User: The target is a DUF7768 domain-containing protein from a Candidatus Woesearchaeota archaeon: MTFNHIALEQKEQMPIAFTALSKRNFFMKEQICTFTLKQGYTPLNPFQAFGYFLNDTVDRNIIRRANNTLVGIAAELWIFGEVSDGVLAEIKQAKEQRKPIKYFKIIESKTFQQIPKEEVVMEDDVSMHRKLL

The starting binder is an antibody Fv: VH: DVQLQESGPSLVKPSQTLSLTCSVTGDKVDEDTWSWIRKFPGNRLEYMGFVNLFGSIYYNPSLKSRISITRDTSKNQYYLDLNSVTTEDTATYYCANEDLEYWGQGTLVTVSA VL: DIVLTQSPATLSVTPGNSVSLSCRASQSVFIELHWYQQKSHESPRLLIKYATKLVSGIPSRFSGSGSGTDFTLSINSVETEDFGMYFCQQSSGYPLTFGGGTKLEIK

The two are predicted to dock like this:
């Protein structure tokens, strides 16, 4: 008798989107992943993978290298909410790797709407780097 | 505002390399992403590729290894080289910025024996 | 590649009448659909960006609508200077692609 499971019937591949967000939006990570799945993309979310730096159980630079690896395997980078310094670093890597980048604002009802990059809010410490978007 | 201007030969023989220059004013070539687009007879537009602010380069797979895009920050220019051209490469070639909002005037390149 | 299909291929209109041009994408391009006008011997001119945002300097008789896969460019009360080619272009995925165009001509 052959082993069967409904998961094995799911053959269609879905492109991977790295779902970048500022730590201030940490509590939105599940809603972000749900939205991304509804768009037909597999979410790769850093807070889903690492929480907040795995509560410092690992050197943060090891987490940063792992995070950069995840950006590297994704087909696209999707930005949710404000661009922080960590998010800007992910944008820079995606640009260097010629990946599509999409920007979304977070709406009061915990929903998301794509916006032009010109409408993206940048945190104060990176506001001078808007040309990188 | 940003202005772009294409320059180069208007006639290229088959099997040669088509080489074009885009001169940029109003912006620095190493501070933005710059594209090449061409328009064939019959009004078909094709995106060819870009060089971005980090010097990373994208080529449309349809052009495979025939295309090269480079830049020279000291001259504020970027370049298109298309190898081994055929009559099918006859088109008007445009340079443009990242969002394709600013375009050069276009230069017709005819590939003919 | 993301294929953009424009219809109709040719649209004949009397100045003063209104028209709508269609662009359909082979997969969702979200809001990343842009419209261009190109007259003979000129470079493409961006009219609408991100499906609905009118570019500064473009007459308000031009408008865009849609998201996902179905998009429309509308011209309210066509003027004689509006005749020419119209192209849609997507920026959701690489390579960037263009529609085959709609020729707007005088009836």

Where do they meet?

Expert: The heavy chain faces the target's helical K92, K95, E96, K117 and K131, plus loop residue R98. The light chain covers strand residues W78, K102 and Q114 and neighboring loops. Numbering is sequential along each chain. All structures and binding changes here are computed, not measured.

User: Heavy E31 forms a salt bridge with target K131, and heavy I57's backbone hydrogen-bonds to R98. What should E31I with I57L do?

Expert: They are expected to diminish binding greatly, leaving no reliable pose. Isoleucine cannot pair with lysine, which may contribute.

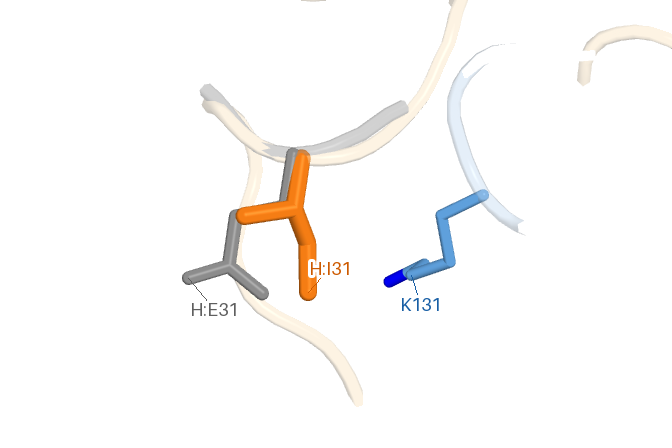
Heavy E31I overlaid on the earlier pose near K131, with the old side chain gray, the new orange and the target blue. Each close-up shows one of several predicted models, with close polar atoms joined by dashes; the text follows the consensus of the predictions, so the two can differ.

User: Heavy D27 also pairs with K131, while light F30, in CDR-L1, rests against target Q39, Y41, W78, K102 and Q114. Do D27E and F30Y do anything?

Expert: Yes, predicted binding weakens sharply, and the docking becomes uncertain. Both changes are conservative, so either site may have little spare room.

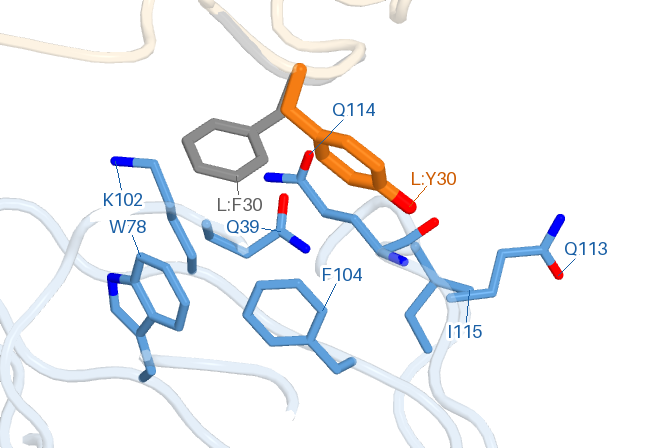
Light F30Y overlaid near target Q39, W78, K102 and Q114.

User: Heavy F54, in CDR-H2, lies against target K92, K95, E96 and L132. After F54W, with heavy E31D at the K131 bridge, how well does it bind?

Expert: Probably far less well, with no dependable placement. Tryptophan may crowd the helix, or the shorter acid may fall short.

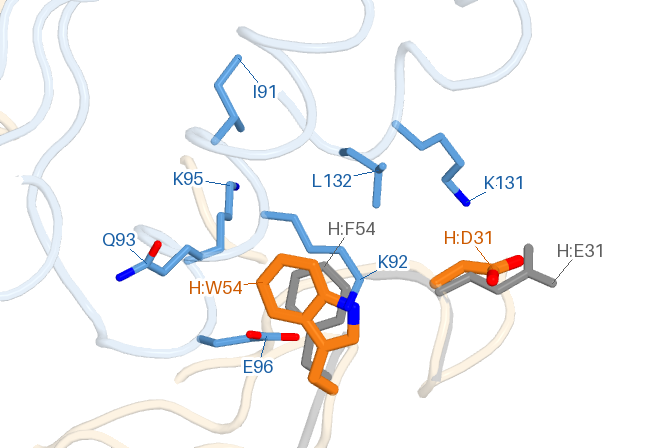
Heavy F54W and E31D overlaid near target K92, K95, E96 and K131.

User: Heavy L53 only grazes target K95, K131 and L132. Suppose L53A came with heavy D27I, at the other K131 bridge. Would the mutant bind more poorly?

Expert: Yes, much more poorly in the prediction, which settles on no pose. Losing the acid is a plausible cause, though not isolated.

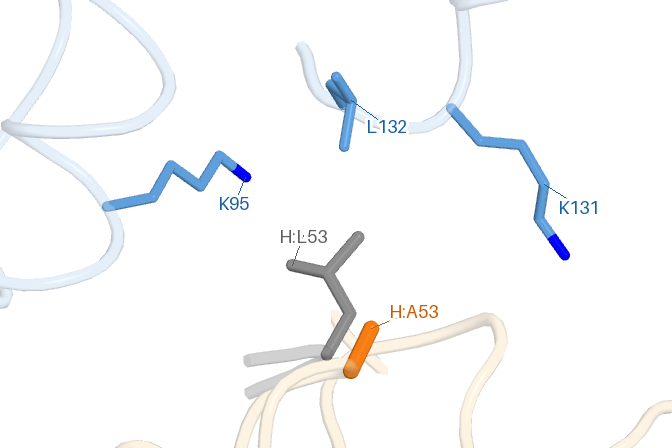
Heavy L53A overlaid near target K95, K131 and L132.

User: What is expected from heavy F54Y, against the K92 helix, with light F30G, beside W78?

Expert: A large drop in predicted binding, without a trustworthy pose. Glycine removes a widely contacting ring, although tyrosine could also be responsible.

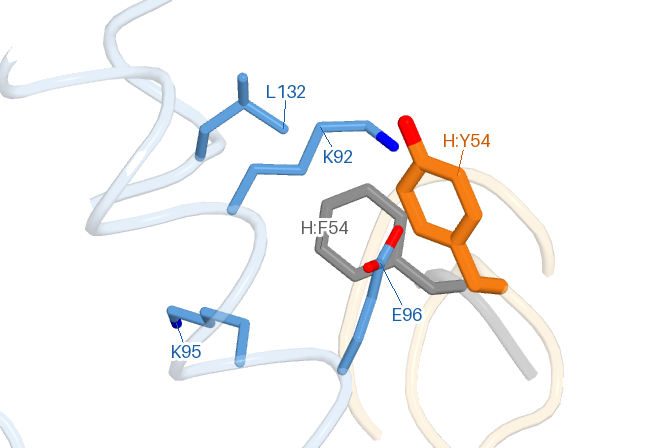
Heavy F54Y overlaid near target K92, K95, E96 and L132.

User: Light I31 touches target Q114 and I115, and its backbone bonds to Q114. Does I31E, with heavy I57L beside R98, matter?

Expert: Yes, it weakens predicted binding. Both backbone bonds survive, but position 31 loses its packing, light F30 leaves Q114, and heavy D99 loses a bridge to K117. Glutamate probably suits this nonpolar contact poorly.

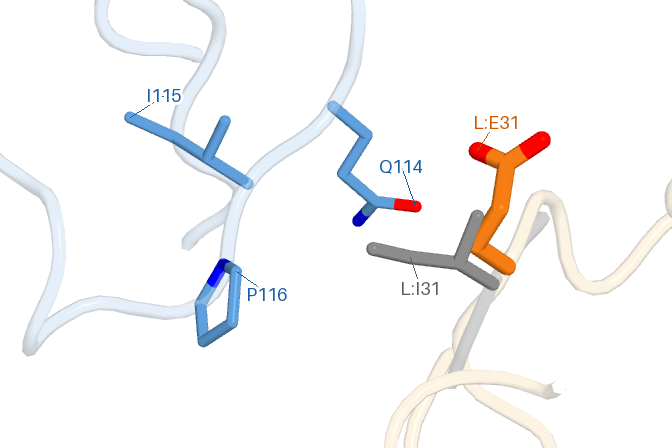
Light I31E beside target Q114, I115 and P116.

User: Light S92, in CDR-L3, bonds to target K102 through backbone and side chain. After S92Y, with heavy F54I on the helix, how does it bind?

Expert: Probably much less well; the model cannot place it reliably. Tyrosine may be too bulky to reproduce serine's bonds.

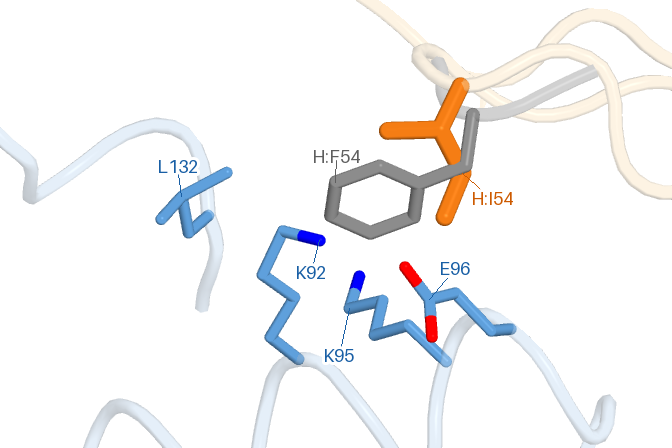
Heavy F54I overlaid near target K92, K95, E96 and L132.

User: Light E32 touches and hydrogen-bonds to target Q114. Suppose E32N came with heavy F54V on the helix. A poorer binder?

Expert: No, a better one by prediction, and it becomes the current lead. Valine keeps K92, K95 and E96 but releases L132. Asparagine keeps the hydrogen bond, though neither it nor light F30 packs against Q114 now. These losses don't explain the gain, and neither change can be credited alone.

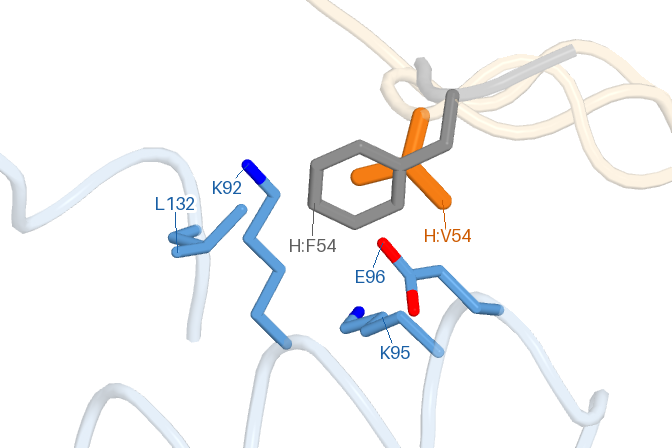
Heavy F54V beside target K92, K95, E96 and L132.

User: Light Y94 lies on target R98 and P100. What should Y94R do, with light I31V at Q114 and I115?

Expert: They are expected to diminish binding relative to the current lead. Arginine keeps P100 and bonds to R98's backbone, but stops packing on R98. Valine loses I115 and the Q114 backbone bond. Reduced packing may be the cost.

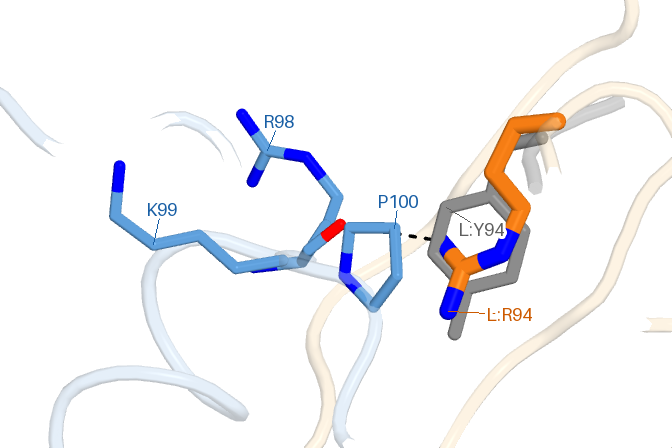
Light Y94R beside target R98, K99 and P100.

User: Heavy Y58 leans on target R98, and heavy D99, in CDR-H3, sits near the like-charged E118. Do Y58M and D99Q change anything?

Expert: Yes, modelled binding falls steeply. The pose shifts, neither new residue holds a contact, and heavy F50 also leaves R98. Losing a ring against arginine may outweigh any relief from repulsion.

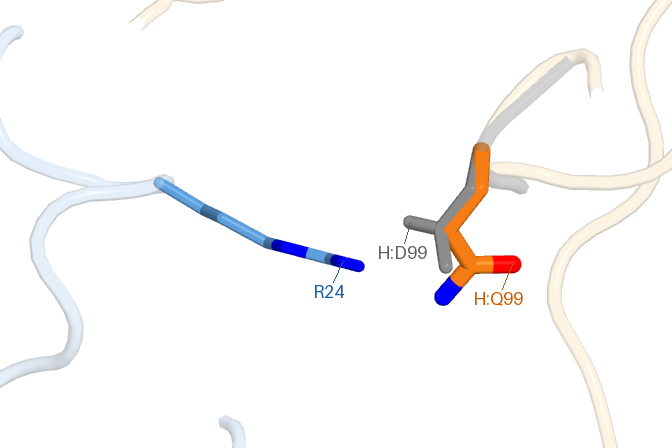
Heavy D99Q near target R24, with the old binder overlaid on the new pose.

User: Heavy N52 bonds to target K95's backbone. After N52R, with light F30I beside W78, how does it bind?

Expert: Probably far less well, with no credible pose. Arginine brings bulk and positive charge toward lysines, while isoleucine lacks the flat ring.

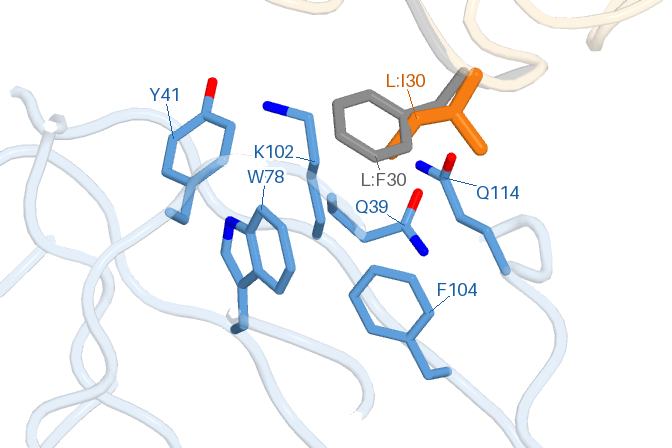
Light F30I overlaid near target Q39, Y41, W78 and K102.

User: Heavy S56 touches target E96 and R98 and bonds to E96's backbone; light L96 has no lasting target contact. Would S56A with L96F make a poorer binder?

Expert: No, a better one is predicted, and it is now the current lead. Alanine keeps both contacts without the hydrogen bond, and phenylalanine makes no stable target contact. The contacts leave the gain unexplained.

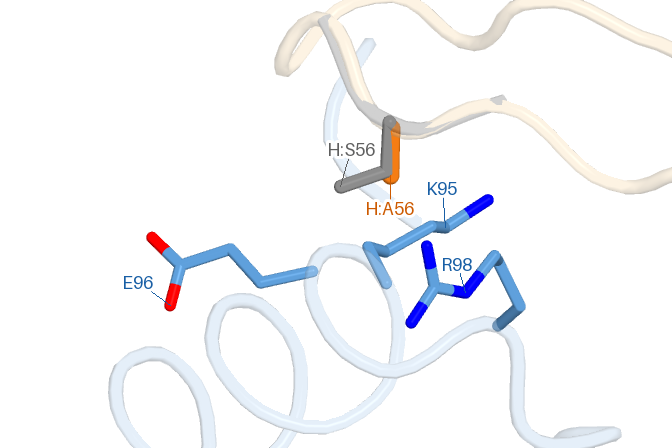
Heavy S56A beside target K95, E96 and R98.

User: Light N32 bonds to target Q114, and light S92 to K102. What is expected from N32R with S92V?

Expert: Greatly diminished predicted binding and an unresolved pose. Valine lacks the hydroxyl, and arginine may be too long.

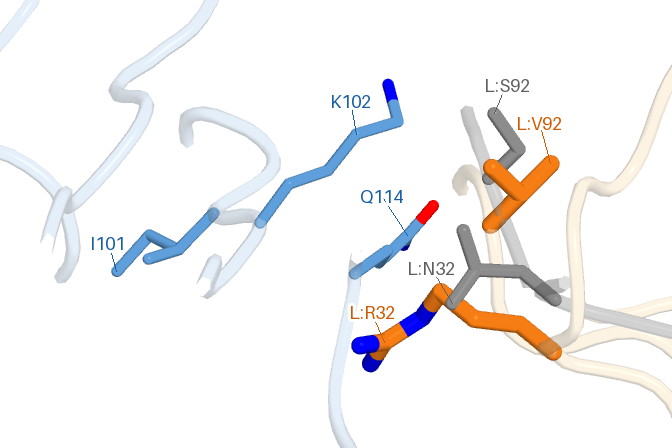
Light N32R and S92V near target I101, K102 and Q114.

User: Heavy I57 now just brushes target R98, while heavy Y58 packs against it. Do I57Y and Y58Q have an effect?

Expert: Yes, they weaken predicted binding. Position 57 regains its backbone bond and glutamine still touches R98, so an aromatic face at 58 may be what is missing.

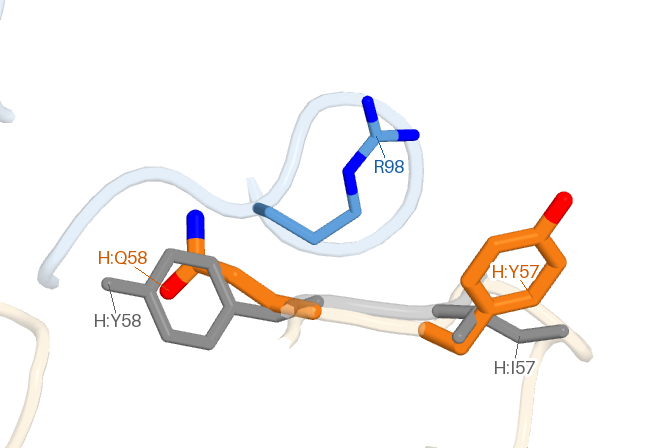
Heavy Y58Q and I57Y beside target R98.

User: Heavy F50 rests on target R98, and heavy V54 on K92, K95 and E96. After F50M and V54D, how does it bind?

Expert: Probably much less well. Methionine scarcely reaches R98, and aspartate pairs with K92 but approaches acidic E96. Heavy D99 and light K49 gain bridges to K117 and E118, yet heavy E31 loses K131 and heavy A56 loses R98. New ion pairs apparently cannot offset these losses.

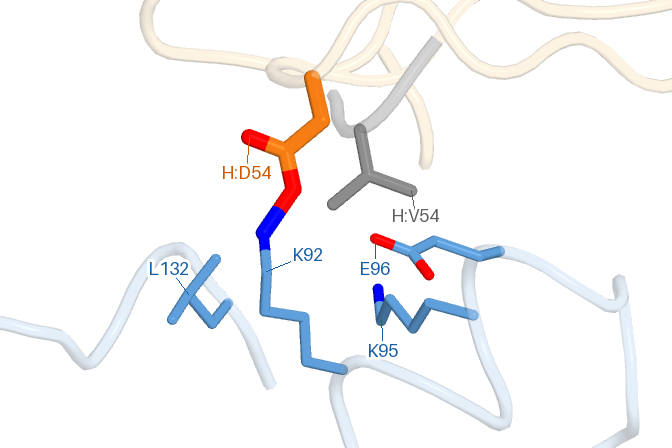
Heavy V54D beside target K92, K95, E96 and L132.

User: Suppose light F30Y, beside W78, came with light S92E, at K102. Would binding suffer?

Expert: Yes, severely in the model, with no convincing pose. Glutamate could pair with lysine in principle, but either larger side chain may not fit.

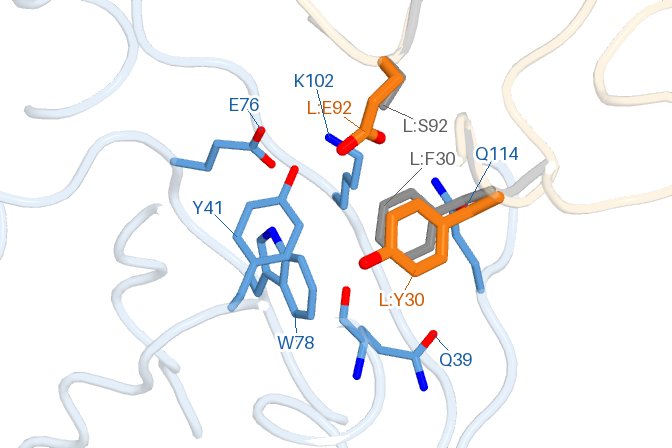
Light F30Y and S92E overlaid near target Y41, E76, W78 and K102.

User: Which design is best overall?

Expert: The one carrying heavy F54V and S56A with light E32N and L96F. It has a confident modelled interface and is predicted to bind far better than the start: VH: DVQLQESGPSLVKPSQTLSLTCSVTGDKVDEDTWSWIRKFPGNRLEYMGFVNLVGAIYYNPSLKSRISITRDTSKNQYYLDLNSVTTEDTATYYCANEDLEYWGQGTLVTVSA VL: DIVLTQSPATLSVTPGNSVSLSCRASQSVFINLHWYQQKSHESPRLLIKYATKLVSGIPSRFSGSGSGTDFTLSINSVETEDFGMYFCQQSSGYPFTFGGGTKLEIK

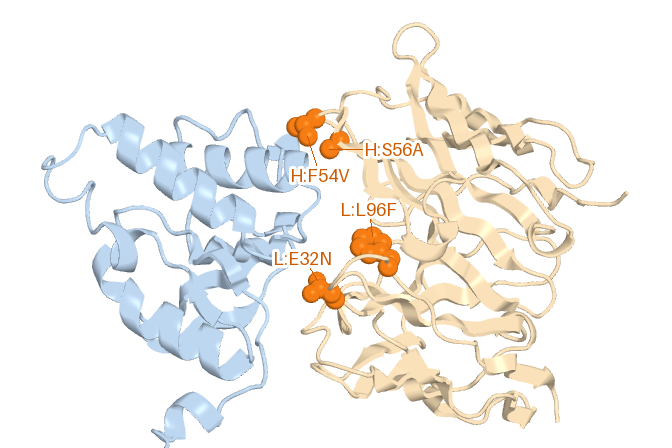
The final complex, with the target pale blue, the binder pale orange and changed side chains as orange spheres.

User: What does this target want from a binder?

Expert: Every change came paired, so single-position preferences are inferences. The predictions favor acids at heavy 27 and 31 for K131, and heavy E98 for K95 and K117. They favor aromatic rings around R98, from heavy F50 and Y58 and light Y94, and small nonpolar residues at heavy 54 and 56, with heavy N52 bonding to K95's backbone.

On the light chain, they favor F30 against Y41 and W78, I31 and N32 at Q114, and a small hydroxyl at 92 for K102. They disfavor replacing light F30 or S92, altering the K131 acids, removing rings around R98, or adding charge at heavy 52 and 54 or light 31.